Student: How does a nanobody hold a site on Sphingopyxis cyanophycinase where a helix runs into a glycine-containing loop and a strand, mixing small nonpolar patches, exposed backbone and charged side chains?

The target is: MSARPGPLFVIGGHEDKEGGRKILGAIAAELGEGTLVVATIASAKRDGYFEAYCKGFAPLGVGRLVELYLDDRDQAGDPARARMIDQAGGIFFTGGDQSRLMTLIKDTPIDTAVRALHERGGLVAGTSAGASAQGETMLVGGGGEETPRIGDIKLAPGLGLIPDSIIDQHFAERGRIGRLVGAVAHCPRCLGIGIDEDTALRIEAGTARVIGSGGVTIVDASRAIHSNAAGATPAATVSLHGATLHALGEGDRFDLTARIPGAD

The starting nanobody is: QVQLQESGGGLVQAGGSLRLSCAASGSTSGINAMGWYRQAPGKQREFVAISMRLTIAYAGSVKGRFTISRDNAKNTVYLQMNSLEPEDTAVYYCNVATRFREYWGQGTQVTVSA

A model of the two together, with the target as the first chain:
């Protein structure tokens, strides 16, 4: 019996596609002989992203990739597109704009098909925008390097594959700790997860493991004693007291429910 | 190890056709993908086409004009190039991918005259 939910790969962006390919290699190994749907939906135009992943996966033994692209939300209702996912072993969301991605697919047959794929043991992966979309709540506003202000933090629903989470990407490279703290101040129940470039969390059965050359920063406000997000004006600087921070490196584990880290 | 032998390049007038071939020999049982790249003078090498076990992909600039195909019995990949334009002038390289290794041919010159 027991179909178990499949693995999630949450990738911070700019994953290696030409050298060691550690993250893509892990995806290929778990995909096996299945078809990989490459969802290029987050991009406003088809500018070679599908072909880049064909090249990246070619030496890793992946034999079938198909591109899923949508010009508009009406196309997300096309049964043929949902069938691509129904027949797949995995789906890979490419980078771009997570707001575009979710506007086009949320509450459509595509959204339903992705959840069903995950629930039956299929692989879901996403990089940059595609990483952010896997969380319950997406951070869609706020610059990384500016002082985080209440009004600059914008949140929207994601795919909801990772409960109680906000995922940020290109994290260290774009100085995004401030906006992640701001996002968690707005949603203290949410676990803030910042993922560096060429780095991923592999998540299965509520346990995350770090793969890649950078790190993952966790902001846990479950024991915070103060957040000003509910009462402050939009111009106010974010104030959050008593959050726990974890810095995780390759091989480290994190229990997403208990919120406990472990070393390999 | 995999050895690659390319053929089929040459000089052709604009609008014409050429068919490139690349035969792989040696340890060929691990081949996952065979493809073509090209490099024009003064430019970076660019992707043209790839044939994986169940996937074929083309660069946008050649879609509809070029067709990649394989003869698995001969471990040979072909590139049928139709409606050639002067901008297609380049050295064309065969690429073969096995698990964690890539092999490249020596290149064959294609010249398209106006």
């Amino acid at each position: 019996m027991s179909a178990r939910p499949g693995p999630l790969f949450v990738i911070g962006g700019h994953e290696d596609k030409e050298g060691g390919r550690k993250i893509l290699g892990a995806i290929a190994a778990e995909l096996g002989e299945g078809t990989l749907v490459v969802a290029t939906i987050a991009s406003a135009k088809r500018d070679g992203y599908f072909e880049a992943y064909c090249k990246g996966f070619a030496p890793l033994g992946v034999g079938r990739l198909v591109e899923l692209y949508l010009d508009d939300r009406d196309q997300a209702g096309d049964p043929a597109r949902a069938r691509m996912i129904d027949q797949a072993g995995g789906i890979f969301f490419t980078g771009g704009d997570q707001s575009r991605l979710m506007t086009l697919i949320k509450d459509t047959p595509i959204d339903t098909a992705v959840r069903a794929l995950h629930e039956r043991g299929g692989l879901v992966a996403g990089t940059s925008a595609g990483a952010s979309a896997q969380g319950e709540t997406m951070l869609v506003g706020g610059g990384g390097e500016e002082t985080p202000r209440i009004g600059d933090i914008k949140l929207a629903p994601g795919l909801g594959l990772i409960p109680d989470s906000i995922i940020d990407q290109h994290f260290a490279e774009r100085g995004r700790i401030g906006r992640l703290v701001g996002a968690v101040a707005h949603c203290p129940r949410c676990l803030g997860i910042g993922i560096d470039e060429d780095t991923a969390l592999r998540i299965e059965a509520g346990t995350a493991r770090v793969i890649g050359s950078g790190g993952v920063t966790i902001v846990d406000a479950s024991r915070a004693i103060h957040s000003n997000a509910a009462g402050a004006t939009p111009a106010a600087t974010v104030s959050l007291h008593g959050a726990t921070l974890h810095a995780l490196g390759e091989g480290d584990r994190f229990d997403l429910t208990a919120r406990i880290p472990g070393a390999d | 190890q995999v050895q690659l032998q390319e053929s089929g390049g040459g000089l052709v007038q604009a609008g014409g056709s050429l068919r490139l071939s690349c035969a792989a020999s040696g340890s060929t049982s691990g081949i996952n993908a065979m493809g073509w790249y090209r490099q024009a003078p003064g430019k970076q090498r660019e992707f043209v086409a790839i044939s994986m076990r169940l996937t074929i992909a083309y660069a946008g600039s050649v879609k509809g004009r070029f067709t990649i195909s394989r003869d698995n019995a001969k471990n040979t990949v072909y590139l049928q190039m139709n409606s050639l334009e002067p901008e297609d002038t380049a050295v064309y390289y065969c690429n073969v991918a096995t698990r964690f290794r890539e092999y490249w041919g020596q290149g064959t010159q294609v010249t398209v005259s106006a």

Tutor: Nonpolar patches generally need a close fit, and buried polar groups need partners. All structures and binding effects here are computed, not measured. Numbering runs sequentially along each chain, without an antibody scheme. Each design modifies the incumbent, the best so far.

Student: Is changing the binder's CDR2 Tyr58 to Phe good or bad for binding?

Tutor: Neither, as predicted, so the incumbent stays. Both rings only graze target Glu51, suggesting the hydroxyl matters little. Binder Lys63 gains a salt bridge to that glutamate without evident benefit.

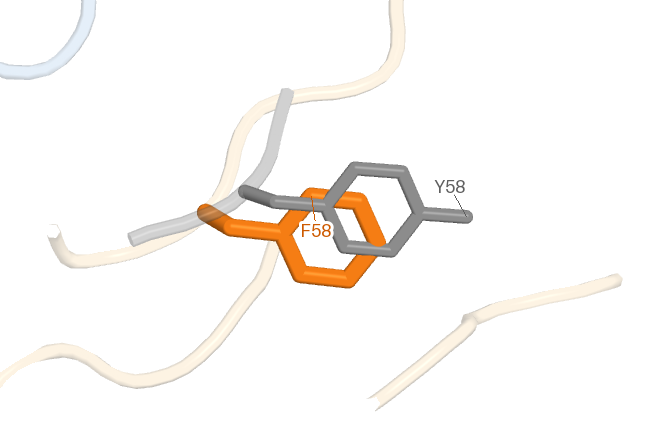
Binder Tyr58 to Phe, old side chain gray and new orange, with no target residue, otherwise blue, close enough to draw. Here and below, any dashes link polar atoms that lie close in one sampled model; a bond that most other predictions lack is treated as absent in the text.

Student: Do Met52 to Phe and Leu54 to Ile, both in CDR2, undermine what the incumbent does well?

Tutor: Yes, severely: no reliable binding pose is predicted. Met52 lies against target Cys54, Ala58 and Leu65, while Leu54 pairs backbones with target Gly63 and touches Arg64. A rigid ring or extra branching near the backbone might disrupt that fit; either could be responsible.

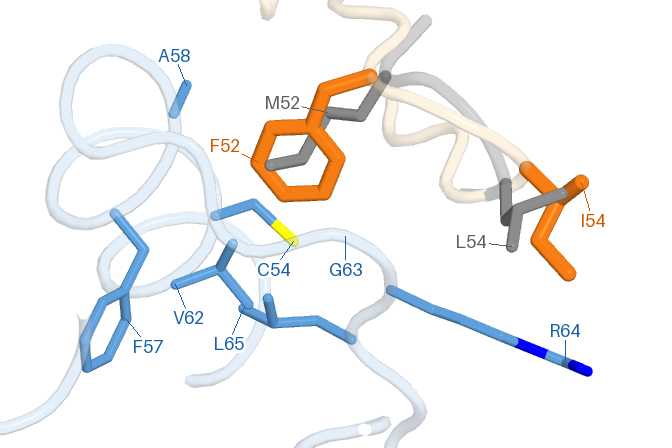
Met52 to Phe and Leu54 to Ile, with target Cys54, Ala58, Gly63, Arg64 and Leu65.

Student: Does Ile50 to Val in CDR2 weaken or strengthen the grip?

Tutor: It weakens the predicted grip. Isoleucine just reaches target Cys54 and Ala58, whereas the shorter valine makes no lasting contact. Binder Asn32 also loses its hydrogen bond to target Ala58. Even that light touch apparently helps seat the binder.

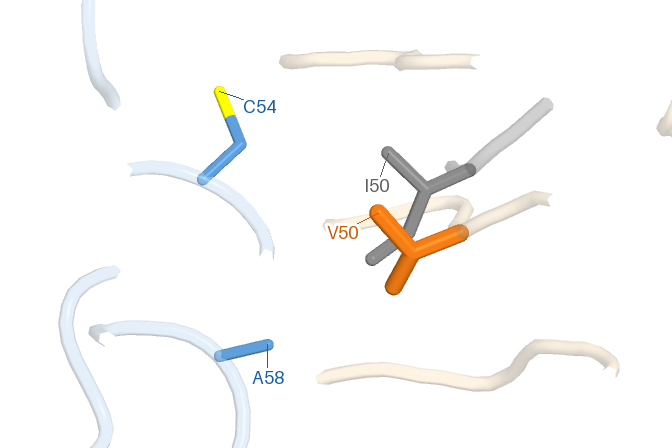
Ile50 to Val, with target Cys54 and Ala58.

Student: What is expected of Asn32 to Leu in CDR1 with Arg53 to Lys in CDR2?

Tutor: Likely comparable binding, so neither is kept. Leucine gives up hydrogen bonds to the backbone of target Ala58 and Val62 but rests against Pro59 and Gly61. Lysine preserves the salt bridge to target Glu33 while losing the hydrogen bond to Gly61. Binder Thr55 gains one to target Gly63, so gains may offset losses.

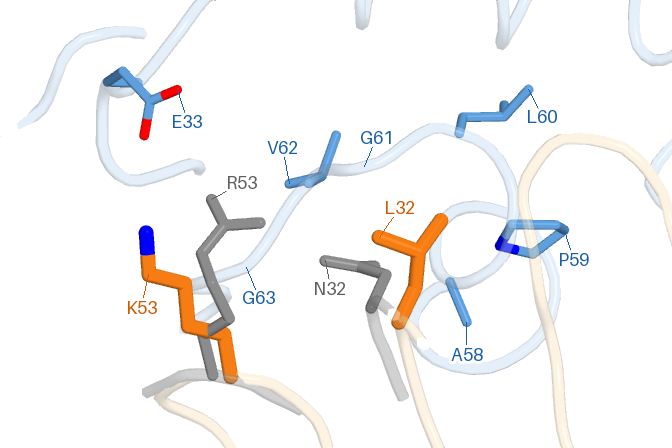
Asn32 to Leu and Arg53 to Lys, with target Glu33 and the stretch from Ala58 to Gly63.

Student: If the incumbent acquires Ile56 to Ala in CDR2 and Ala97 to His in CDR3, which way does binding move?

Tutor: Upward, the predictions say, and both carry forward. Position 56 has no persistent contact either way. Ala97 touches target Ala58 and Pro59; histidine concentrates on the proline, whose ring suits an aromatic partner. Binder Ala33 now meets target Ala58, Asn32 shifts its hydrogen bonding to target Pro59, and Arg53 loses its bond to target Gly61. Neither change can be credited alone.

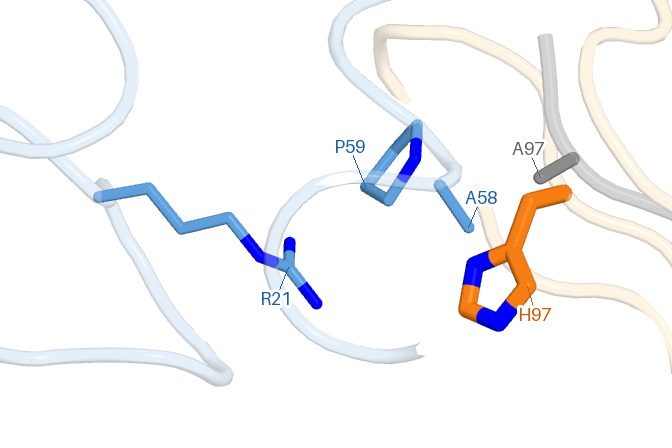
Ala97 to His, with target Arg21, Ala58 and Pro59.

Student: Good or bad for binding: Ala57 to Asn in CDR2?

Tutor: Very bad, with no convincing pose predicted. The alanine's methyl sits against target Cys54 on the helix, where a larger, polar amide probably lacks room.

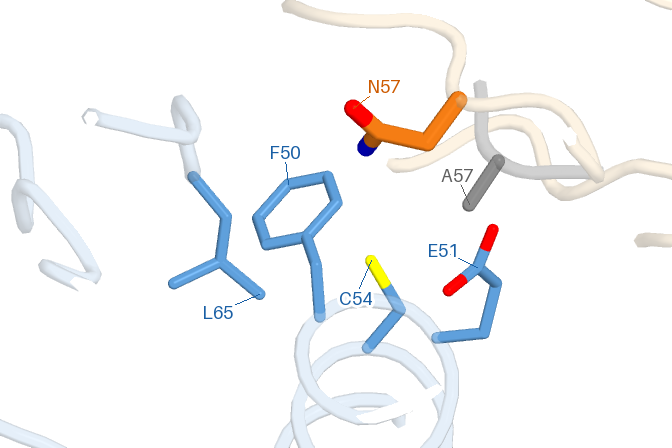
Ala57 to Asn, with target Phe50, Glu51, Cys54 and Leu65.

Student: Do Arg53 to Leu and CDR3's Arg99 to Tyr undermine the incumbent?

Tutor: Yes, heavily, and the predicted pose becomes unreliable. Leucine cannot replace Arg53's salt bridge to target Glu33, whereas Arg99 only brushes target Pro59 and Leu60. The lost charge pair is a plausible cause, though the tyrosine may contribute.

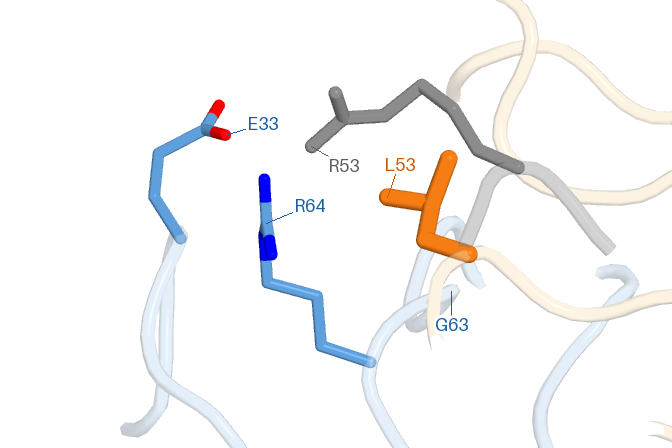
Arg53 to Leu, with target Glu33, Gly63 and Arg64.

Student: Do Asn32 to Phe, CDR2's Thr55 to Tyr and Arg99 to Leu weaken or strengthen the grip?

Tutor: They greatly weaken the predicted grip, leaving no trustworthy pose. Asn32 hydrogen-bonds to the backbone of target Pro59, and Thr55 to that of Gly63 and Leu65; Arg99 is peripheral. Bulky rings may crowd these close approaches, but the three effects cannot be separated.

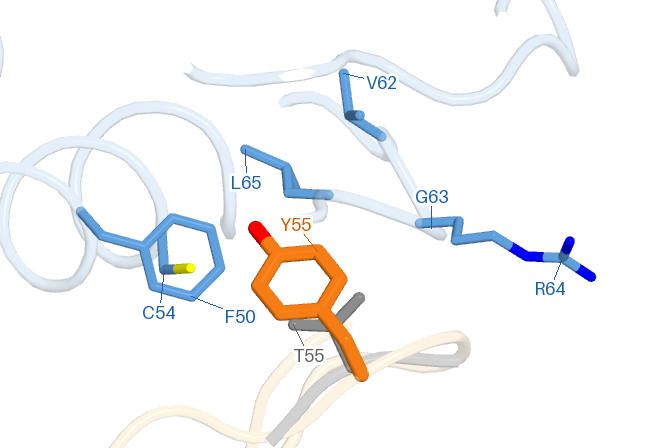
Thr55 to Tyr, laid onto the earlier design's pose, with target Phe50, Cys54 and Val62 through Leu65.

Student: What is the expected outcome of Ala57 to Ile?

Tutor: Likely much impaired binding. Isoleucine reaches target Phe50 and Glu51 as well as Cys54, so the added contacts alone don't explain it. Since asparagine also fares badly, I infer that bulk here, polar or not, obstructs seating against the helix.

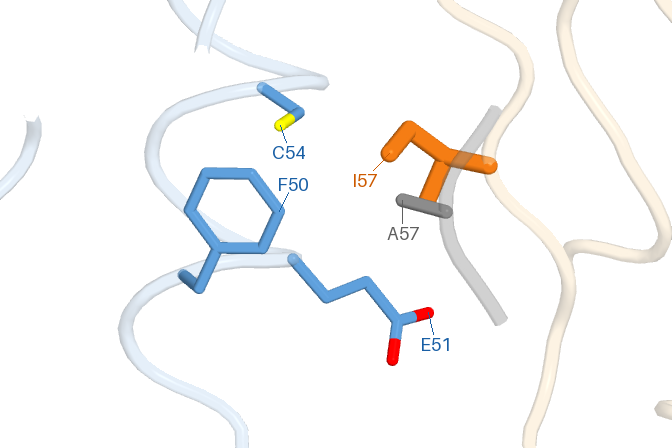
Ala57 to Ile, with target Phe50, Glu51 and Cys54.

Student: With Leu54 to Tyr, which way would binding move?

Tutor: Upward in the prediction, making this the incumbent. Tyrosine retains the backbone hydrogen bond to target Gly63 and the contact with Arg64, and now also lies against Gly63. A flat ring plausibly suits the surface that a glycine leaves open.

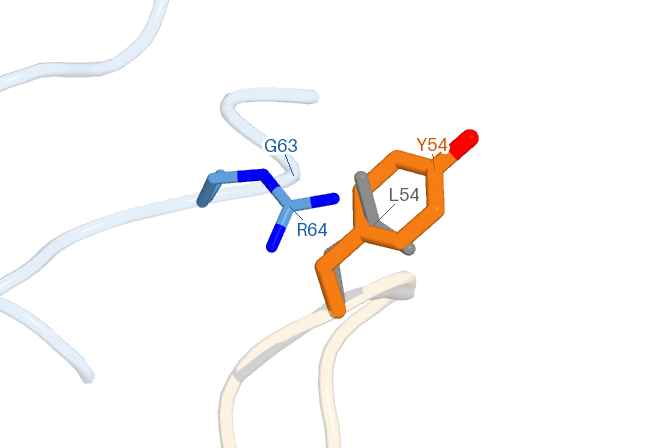
Leu54 to Tyr, with target Gly63 and Arg64.

Student: Good or bad: Met52 to Leu, Ala57 to Gly and CDR3's Arg101 to Ser?

Tutor: Good, by prediction, and all three are kept. Leu52 keeps only target Ala58 of methionine's partners. Gly57 leaves target Cys54 and only skims Glu51, while position 101 makes no stable contact before or after. Binder Ile50 now packs against target Cys54, Thr55 against target Phe50 and His97 against target Ala58, although Thr55 loses its backbone pairing with target Gly63. Trimming may let the helix settle closer, but no single change is isolated.

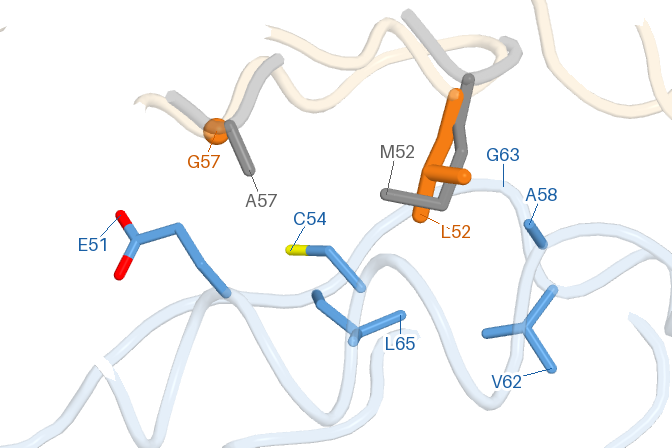
Met52 to Leu and Ala57 to Gly, with target Glu51, Cys54, Ala58, Val62, Gly63 and Leu65.

Student: Does His97 to Leu undermine the incumbent?

Tutor: Yes, predicted binding falls. Leucine keeps target Pro59 but loses Ala58. Binder Ile50 also leaves target Cys54, while Leu52 picks up target Gly63. The flat histidine seems to seat this end of the helix better.

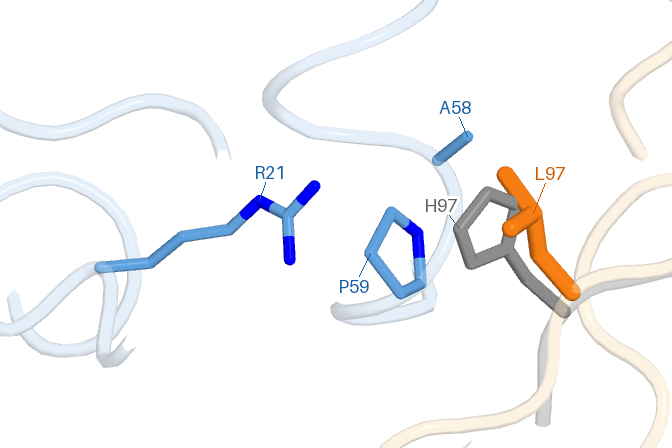
His97 to Leu, with target Arg21, Ala58 and Pro59.

Student: Do Asn32 to Val and Leu52 to Tyr weaken or strengthen the grip?

Tutor: They weaken it sharply, with no credible pose predicted. Valine cannot supply Asn32's side-chain hydrogen bond to target Pro59, and tyrosine may be too large for Leu52's place against target Ala58. Crowding would fit the earlier Phe52 result, though neither ring appears alone.

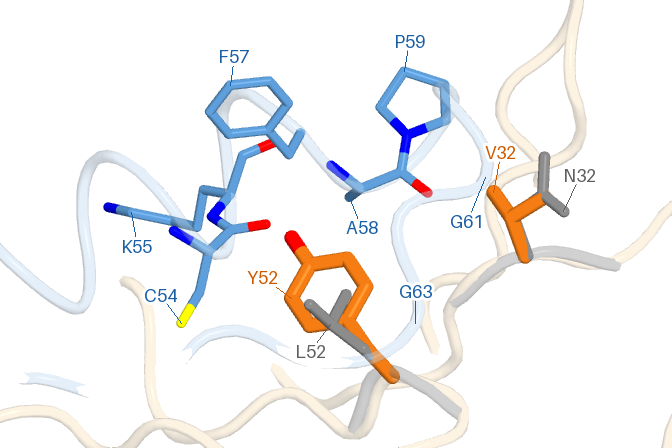
Leu52 to Tyr and Asn32 to Val, laid onto the earlier design's pose, with target Cys54, Ala58, Pro59 and Gly61.

Student: What is expected of Leu52 to Val, Tyr54 to Gly and Gly57 to Ala?

Tutor: Likely far poorer binding, without a dependable pose. Valine may fall short of target Ala58, and glycine removes the ring covering target Gly63 and Arg64. Alanine restores a methyl near target Glu51, which earlier incumbents tolerate, so the other two changes are likelier causes.

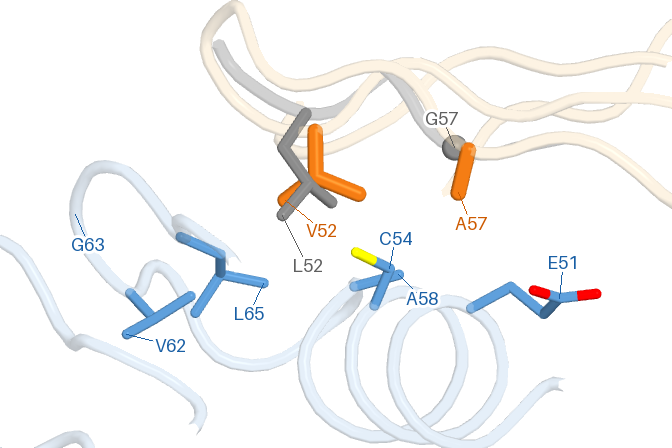
Leu52 to Val and Gly57 to Ala, with target Glu51, Cys54, Ala58, Val62, Gly63 and Leu65.

Student: Which design is best overall?

Tutor: The one carrying Leu52, Tyr54, Ala56, Gly57, His97 and Ser101, with a confidently modelled interface and far better predicted binding than the start.

Its sequence is: QVQLQESGGGLVQAGGSLRLSCAASGSTSGINAMGWYRQAPGKQREFVAISLRYTAGYAGSVKGRFTISRDNAKNTVYLQMNSLEPEDTAVYYCNVHTRFSEYWGQGTQVTVSA

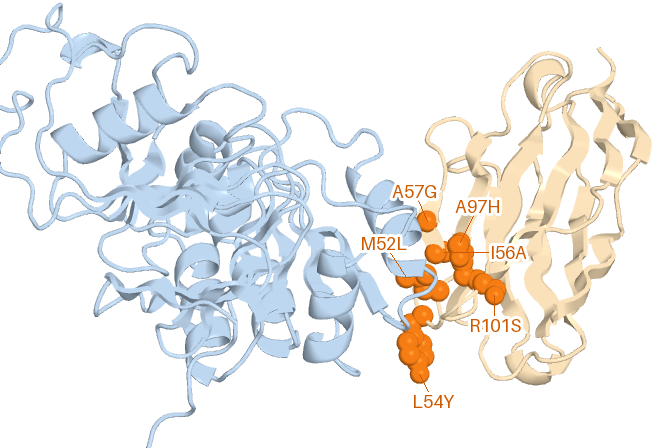
The whole final complex, target pale blue and binder pale orange, with side chains that differ from the start as orange spheres.

Student: What does this target want from a binder?

Tutor: Against the target's helix, the predictions favor close nonpolar packing from binder Phe47, Ile50 and Leu52, with glycine or alanine at 57. At the target's loop, they favor His97 on Pro59, and Asn32 can bond to the backbone there, though leucine is tolerated alongside Lys53.

Toward the strand, they favor binder Tyr54 over target Gly63 and Arg64, with compact Thr55 bonding to the backbone of target Leu65. A positive side chain at 53 pairs with target Glu33, and framework Lys63 pairs with target Glu51.

Avoid bulk at binder position 57, shortening Ile50 or swapping His97 for leucine. Rings at 32, 52 or 55 and loss of the charge at 53 also look risky, though that evidence comes only from combined changes.